Target, an RNA polymerase sigma-70 factor from Chitinophaga: MHEERNTQQQWLQQLARGEDMAFRQLFDLYHAFIFSFAYKMTASEQIAKDIVQEVMIKVWINRHTLTEIENLPAYINRITRNLVLNGLKRRAHESLLLREIIPANPARNSTEETTLHRELEHLLHKALTQLPPQQQRVYRMSRIEGLHHEEIASKLNISKETVKKHMMAALRTLKDHLRQHGSTITILAICLLDTWQ

Starting binder, a minibinder of 88 residues: NELYDEAAEYLEEARDKAESVVEREERDGDDDDEAERRSIRALQMASAFLEAVIVFYEELDDDDDDDRDELDDYLDDAIAIAREALDQ

Backbone model:
Amino acid sequence: MHEERNTQQQWLQQLARGEDMAFRQLFDLYHAFIFSFAYKMTASEQIAKDIVQEVMIKVWINRHTLTEIENLPAYINRITRNLVLNGLKRRAHESLLLREIIPANPARNSTEETTLHRELEHLLHKALTQLPPQQQRVYRMSRIEGLHHEEIASKLNISKETVKKHMMAALRTLKDHLRQHGSTITILAICLLDTWQ
Amino acid sequence: NELYDEAAEYLEEARDKAESVVEREERDGDDDDEAERRSIRALQMASAFLEAVIVFYEELDDDDDDDRDELDDYLDDAIAIAREALDQ
């Protein structure tokens, strides 16, 4: 009991300092729980993946206050709950607006969250331009256009296994590029890429 | 509580209305009524949100006053959205 609390406190202090190992351990410990919970509530794999990403981003932003947390699982659960409910609320509002044929308004995030999202997208975009052309095309078709590997294989006239090999190589190259050029948010970006796998 | 009971009533009414609309489409065989499809989607999304809030309300511990206040706000929003969806 005392040893477990001391270990969590040390771990939370490492996380507050932005240590890569601590943040990776947080992701490894909680991402499956967050995904399963969000998928159960939203019935959408894509929304569940987005919620995992948003939880990790919020933890990163608030990492300095976590050293005062007595119950980290409850904190993660509360953030996840609120993101699920906010996502469902947005879908319900948008469906009401579409009933009247009126375009939805853009989402409003905090200024800090918007800045972090922009930095992550910029970093990933730069890394994408460094991929070999075949890997870049497969990555974009899979992650940006949302095509299944079989559809990609058909469009490119290659086997489904070759598509899988290209994706794995692309993700490895992206992670290696981020490690070379990233800074304070490198581990966050790598964890988000792992969510896509 | 009264909000919880009211939410349950709105959820059942939304489900019944969505089923009634589906039955009319099957009888008439008219697939071109896009306004009716949008109404069904609005009812489905409002019901999904309200049901999620109810699930979290049922899991709430009596000692979690801060969580209760947050869920009360979500429940108010969910009921308001369900009312608007049912007004079609």
């Amino acid at each position: 009991m005392h040893e477990e609390r001391n270990t969590q406190q040390q771990w939370l202090q490492q996380l507050a300092r932005g240590e890569d190992m601590a943040f990776r351990q947080l992701f490894d410990l909680y991402h499956a729980f967050i995904f399963s919970f969000a998928y159960k509530m939203t019935a959408s794999e894509q929304i569940a993946k987005d919620i995992v990403q948003e939880v990790m981003i919020k933890v990163w932003i608030n990492r300095h206050t976590l050293t005062e947390i007595e119950n980290l699982p409850a904190y993660i659960n509360r953030i996840t709950r609120n993101l699920v409910l906010n996502g469902l609320k947005r879908r319900a509002h948008e469906s009401l607006l579409l009933r009247e044929i009126i375009p939805a308004n853009p989402a409003r995030n905090s200024t800090e969250e918007t800045t972090l999202h922009r930095e992550l997208e910029h970093l990933l975009h730069k890394a994408l331009t460094q991929l070999p052309p075949q890997q870049q095309r497969v990555y974009r078709m899979s992650r940006i256009e949302g095509l299944h590997h079989e559809e990609i294989a058909s469009k490119l006239n290659i086997s489904k296994e070759t598509v899988k090999k290209h994706m794995m190589a692309a993700l490895r190259t992206l992670k290696d590029h981020l490690r070379q050029h990233g800074s304070t948010i490198t581990i966050l970006a790598i964890c988000l890429l792992d969510t896509w796998q | 509580n009264e909000l919880y009971d009211e939410a349950a009533e709105y959820l059942e009414e939304a489900r019944d209305k969505a089923e009634s609309v589906v039955e009319r489409e099957e009888r008439d065989g008219d697939d071109d009524d896009e306004a009716e499809r949008r109404s069904i989607r609005a009812l489905q999304m409002a019901s999904a949100f309200l049901e999620a809030v109810i699930v979290f309300y049922e899991e709430l511990d009596d000692d979690d006053d801060d969580d209760r206040d947050e869920l009360d706000d979500y429940l108010d929003d969910a009921i308001a959205i369900a009312r608007e969806a049912l007004d079609q």

The site is largely helical. The target's F37, M41, L85, L88, A92 and L96 offer nonpolar surface, bordered by the positive charges of K40, R78, R81, K89, R91 and R99. The binder lays its second and third helices along this stretch. All structures and outcomes here come from computation, and none has been measured in an assay.

## Round 1: positions 77 and 85

Introducing D to E at position 77 and A to P at position 85 is predicted to lower binding sharply. The binder's D77 forms a salt bridge with the target's K89, and its A85 makes a backbone hydrogen bond to the target's R99. The variant has no reliable placement. Glutamate keeps the charge, whereas proline disrupts helices, so proline is the likelier cause.

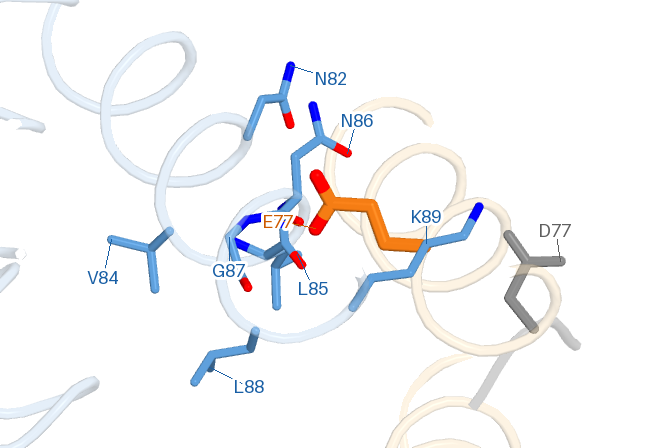
D to E at position 77, overlaid on the earlier pose near the target's K89, with the old side chain gray, the new one orange and target residues blue. These views use one predicted model apiece and draw its polar contacts as dashes; only those that persist from model to model count as bonds in the text.

## Round 2: positions 52 and 70

Under A to R at position 52 and E to D at position 70, predicted affinity holds steady. Arginine reaches the target's M41, L85 and L88, which alanine only grazes. Aspartate keeps both salt bridges to the target's R78 and R81 and adds a hydrogen bond to N82. The binder's V55 loses its target contact, perhaps offsetting these gains. The starting design stays.

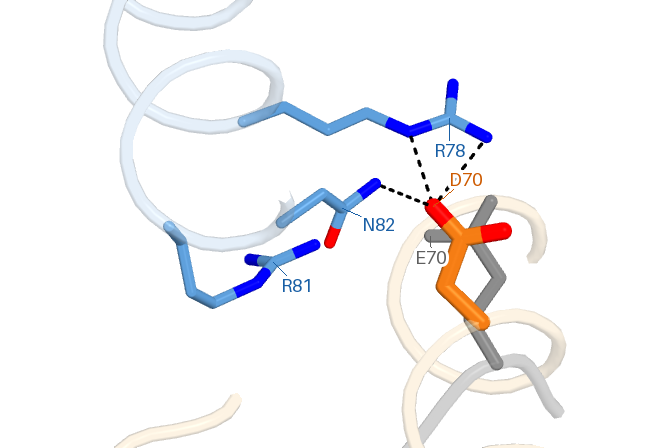
E to D at position 70, with the target's R78, R81 and N82.

## Round 3: positions 45 and 88

Here M to V at position 45 and Q to D at position 88 lower modelled binding. Methionine spans the target's R91, A92 and S95, while the shorter valine misses S95. Aspartate nearly lets go of the target's R99, despite its opposite charge. Both side chains may lack the necessary reach.

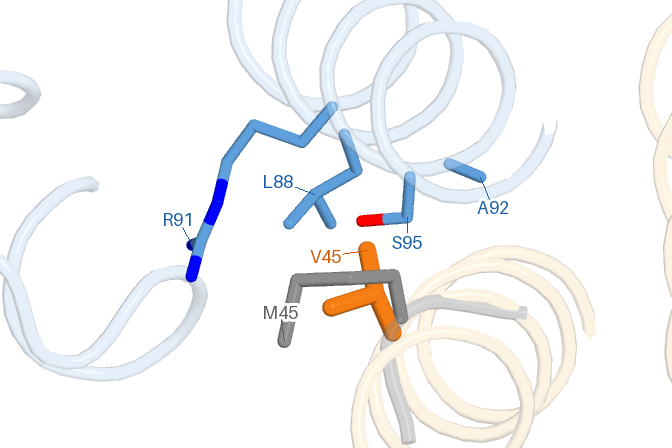
M to V at position 45, with the target's R91, A92 and S95.

## Round 4: positions 49 and 74

Introducing F to T at position 49 and Y to F at position 74 is expected to weaken binding greatly. The ring at 49 covers the target's L85, L88 and K89, of which threonine retains only L88. Phenylalanine at 74 still lies against the target's L85 and N86 but has no hydroxyl to bond with N86. Either loss at the centre of the interface could be responsible.

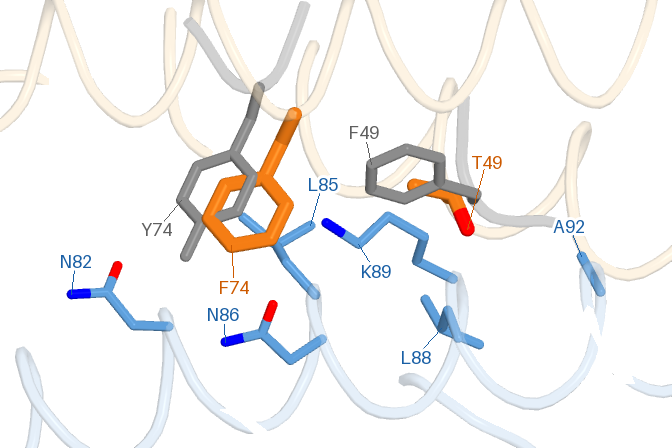
F to T at position 49 and Y to F at position 74, with the target's L85, N86, L88 and K89.

## Round 5: positions 71 and 85

Under L to K at position 71 and A to P at position 85, predicted affinity drops steeply, and no dependable pose emerges. The leucine only brushes the target's R81 and L85, but lysine would bring a positive charge near that arginine. Proline again replaces the alanine whose backbone bonds to the target's R99, adding to the suspicion that it distorts the end of the third helix.

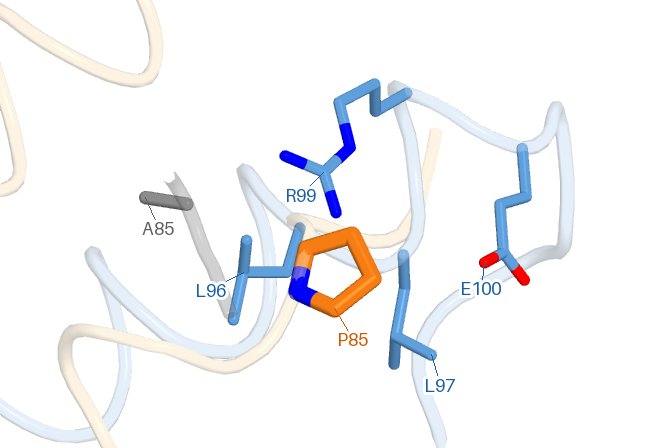
A to P at position 85, overlaid on the earlier pose beside the target's L96 and R99.

## Round 6: positions 41 and 55

Here R to F at position 41 and V to M at position 55 raise predicted binding. Phenylalanine rests on the target's S95, which arginine hardly reaches, and methionine keeps valine's contact with the target's M41. The binder's L71 and Y74 also pick up the target's R81 and N82, respectively. Closer packing and one less positive charge facing a basic surface may both help, though the mutations cannot be credited separately. This becomes the best design so far, and both carry forward.

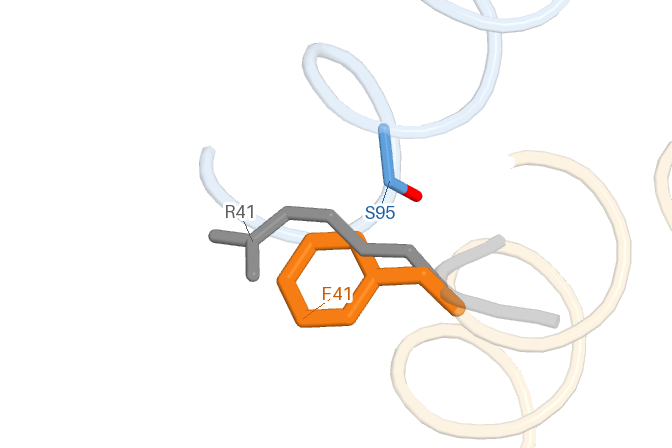
R to F at position 41, with the target's S95.

## Round 7: positions 10 and 84

Introducing Y to L at position 10 and E to R at position 84 is predicted to cut binding severely, leaving no trustworthy pose. The binder's Y10, on the first helix, has no stable target contact. Its E84 lies against the target's L96 and makes a backbone hydrogen bond to R99, close to the like-charged E100. Arginine might be expected to suit that neighbour, so the contacts do not explain the loss.

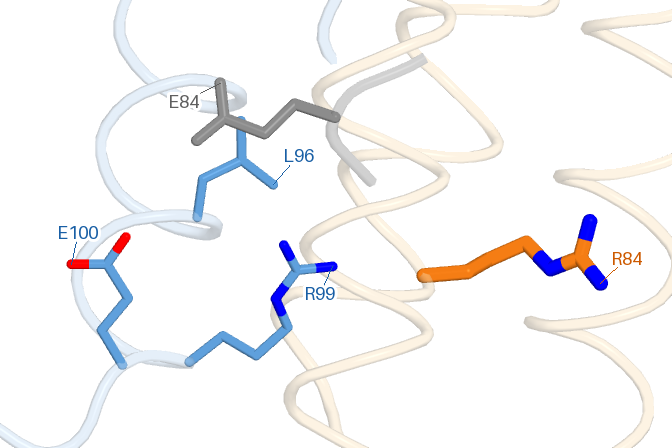
E to R at position 84, overlaid on the earlier pose with the target's L96, R99 and E100.

## Round 8: positions 56 and 87

Under F to L at position 56 and D to Y at position 87, modelled affinity goes down. Leucine keeps the ring's contacts with the target's F37, M41 and L85 but loses R81, while neither residue at 87 engages the target. The binder shifts, its E59 gaining a salt bridge to the target's K40 and its Y74 losing hold of N82. The cause is unclear from these exchanges.

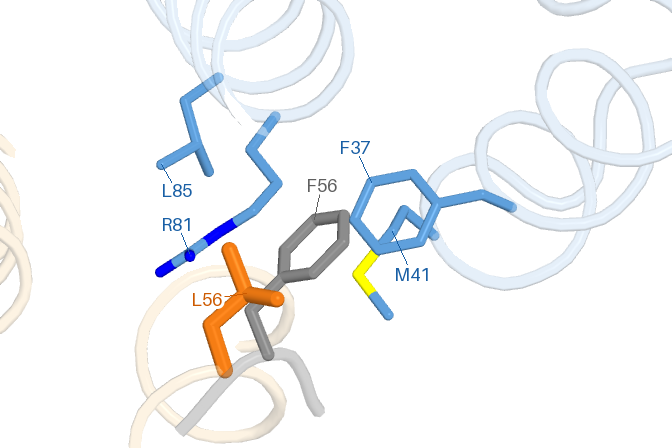
F to L at position 56, with the old binder overlaid on the new pose beside the target's F37, M41, R81 and L85.

## Round 9: positions 56 and 88

Here F to N at position 56 and Q to N at position 88 keep predicted binding steady. Of the ring's four target partners, asparagine at 56 retains only R81, while position 88 stays on the target's R99. The pose moves, again pairing the binder's E59 with the target's K40. A large nonpolar residue at 56 appears dispensable, but the round 6 design remains the best so far.

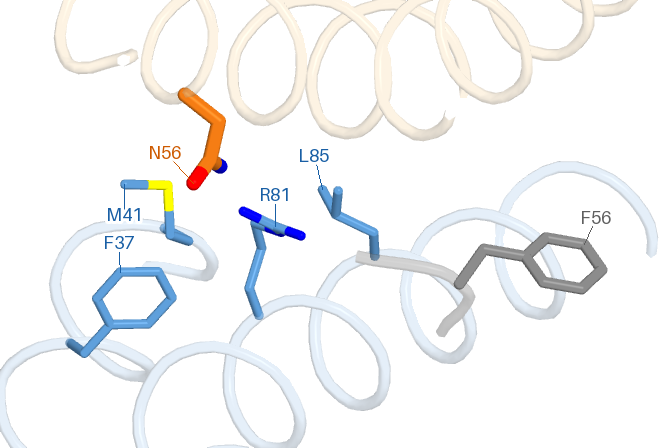
F to N at position 56, with the old binder overlaid on the new pose beside the target's F37, M41, R81 and L85.

## Round 10: positions 56 and 77

Introducing F to L at position 56 and D to N at position 77 is expected to lower binding drastically, and the binder cannot be placed with confidence. Asparagine lacks the charge behind D77's salt bridge to the target's K89. The same leucine accompanies a smaller loss in round 8, suggesting that this charge matters, although the partner mutations differ.

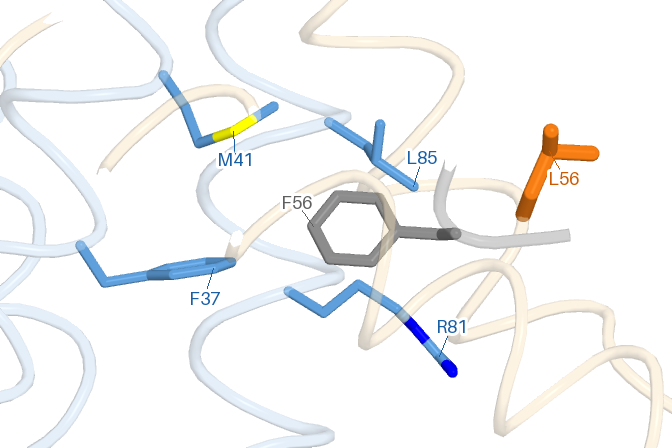
F to L at position 56, overlaid on the earlier pose with the target's F37, M41, R81 and L85.

## Round 11: positions 49 and 84

Under F to I at position 49 and E to F at position 84, predicted affinity falls heavily, with no settled pose. Isoleucine is nonpolar but may be too small to cover the target's L85, L88 and K89, echoing round 4. The new ring at 84, where glutamate meets the target's L96 and R99, could also contribute.

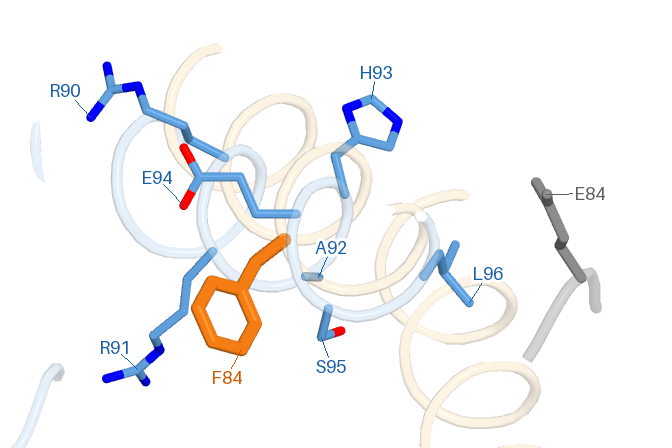
E to F at position 84, overlaid on the earlier pose near the target's A92, H93 and L96.

## Round 12: positions 81 and 88

Here I to R at position 81 and Q to P at position 88 lower computed binding. Arginine trades isoleucine's contact with the target's H93 for A92 and L96, and proline disengages from R99. The binder's F49 also slips off the target's L85. Extra positive charge and a looser terminus are both plausible causes.

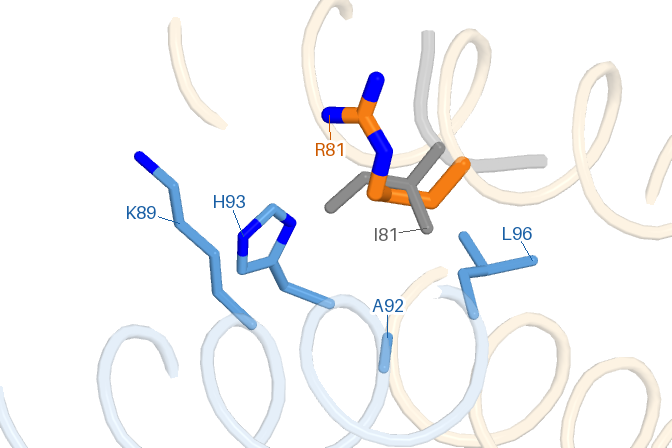
I to R at position 81, with the target's A92, H93 and L96.

## Round 13: positions 10 and 56

Introducing Y to L at position 10 and F to N at position 56 is predicted to raise binding to the target. Position 10 remains out of contact. Asparagine keeps the target's R81 and gives up F37, M41 and L85, while the binder's M55 and E59 engage the target's K40 through packing and a salt bridge, respectively. That bridge also forms in rounds 8 and 9 without a gain, so it is not a sufficient explanation, and L10 may help indirectly. Both mutations carry forward in the new best design so far.

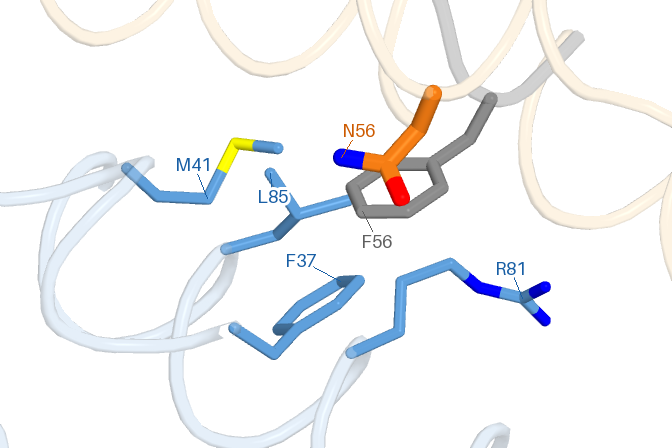
F to N at position 56, with the target's F37, M41, R81 and L85.

## Round 14: positions 84 and 88

Under E to R at position 84 and Q to N at position 88, predicted affinity is essentially unchanged. Arginine preserves the contacts with the target's L96 and R99 and replaces the repulsion from E100 with a salt bridge, while asparagine stays on R99. The binder's L10 and R84, the pair from round 7, are tolerated here alongside N56, so their effect seems to depend on context. Neither new mutation is kept.

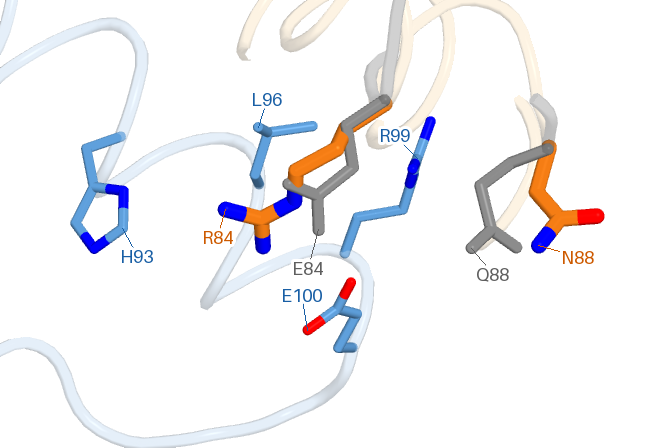
E to R at position 84 and Q to N at position 88, with the target's L96, R99 and E100.

## Round 15: positions 71 and 85

Here L to A at position 71 and A to K at position 85 reduce modelled binding. Alanine loses leucine's faint contact with the target's R81 and L85. Lysine only skims the target's A92, H93 and S95, and the backbone bond to R99 disappears. The binder's R38, A42 and M45 each lose a contact too, suggesting that a long, positive side chain at 85 unsettles this end.

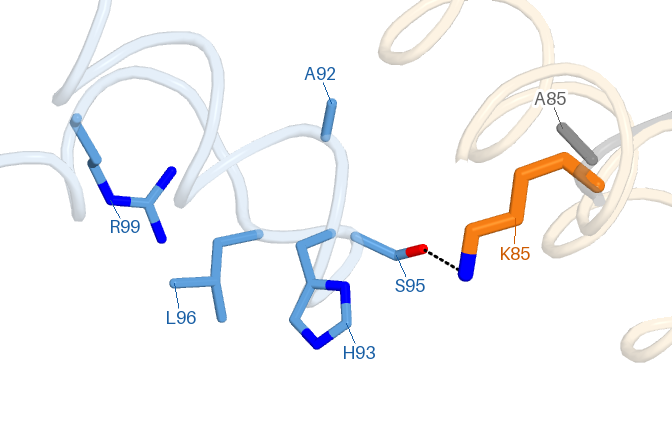
A to K at position 85, with the target's A92, H93, S95 and R99.

## Round 16: positions 37 and 84

Introducing R to Q at position 37 and E to R at position 84 is expected to leave binding intact. Position 37 makes no lasting target contact either way. Arginine at 84 again pairs with the target's E100 without a net benefit, perhaps because a salt bridge at the edge competes with water. The best design so far stands.

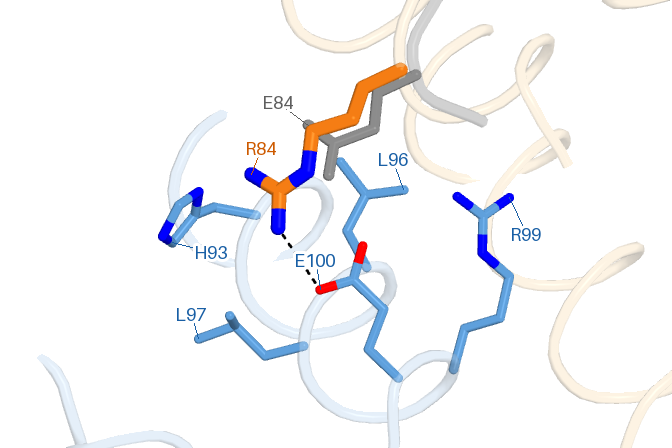
E to R at position 84, with the target's L96, R99 and E100.

## Round 17: positions 49 and 74

Under F to G at position 49 and Y to L at position 74, predicted affinity plunges, and no credible pose remains. Glycine removes the side chain covering the target's L85, L88 and K89 and tends to destabilize helices. Leucine cannot reproduce tyrosine's hydrogen bond to the target's N86. As in round 4, the two effects cannot be separated.

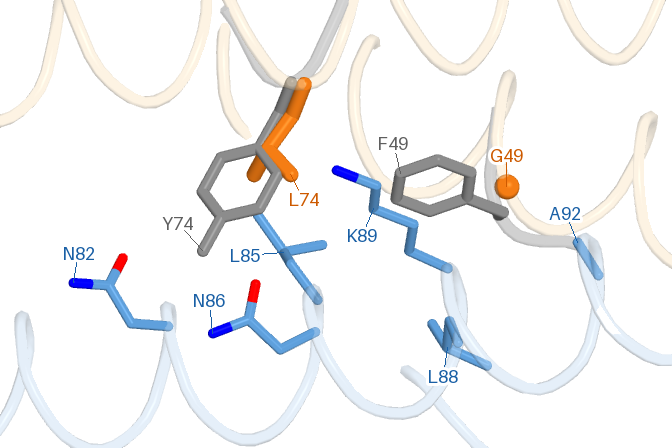
F to G at position 49 and Y to L at position 74, overlaid on the earlier pose with the target's L85, N86, L88 and K89.

## What the target asks of a binder

The best design overall comes from round 13, with a confidently modelled interface and better predicted binding than the start. It carries Y to L at position 10, R to F at position 41, V to M at position 55 and F to N at position 56.

Final binder: NELYDEAAELLEEARDKAESVVEREERDGDDDDEAERRSIFALQMASAFLEAVIMNYEELDDDDDDDRDELDDYLDDAIAIAREALDQ

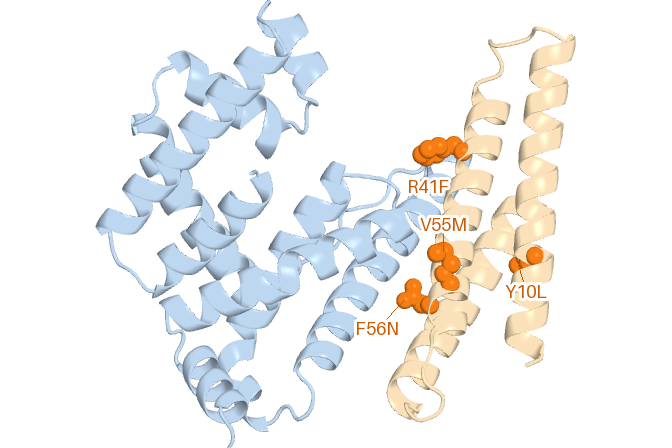
The final complex, with the target pale blue, the binder pale orange and the side chains that differ from the start as orange spheres.

The predictions favor an aromatic centre: F49 over the target's L85, L88 and K89, and Y74 offering its hydroxyl to N86. They favor large nonpolar side chains on either side, with the binder's F41 and M45 near the target's S95, its I81 on A92 and L96, and its M55 on K40 and M41. Acidic residues meet the basic rim: the binder's E59 pairs with the target's K40, D67 and E70 with R78 and R81, and D77 with K89.

Near the target's R99, the predictions favor alanine at binder position 85 and an amide side chain at 88. Position 56 accepts a small polar asparagine, and with that in place, 84 accepts either charge.

Changes to avoid are smaller residues at 49 or 45, loss of the tyrosine at 74 or the charge at 77, proline near the C-terminus, and positive charge at 71, 81 or 85. Every round changes two positions, so these preferences are inferences from pairs. Added contacts or salt bridges alone do not reliably improve predicted binding.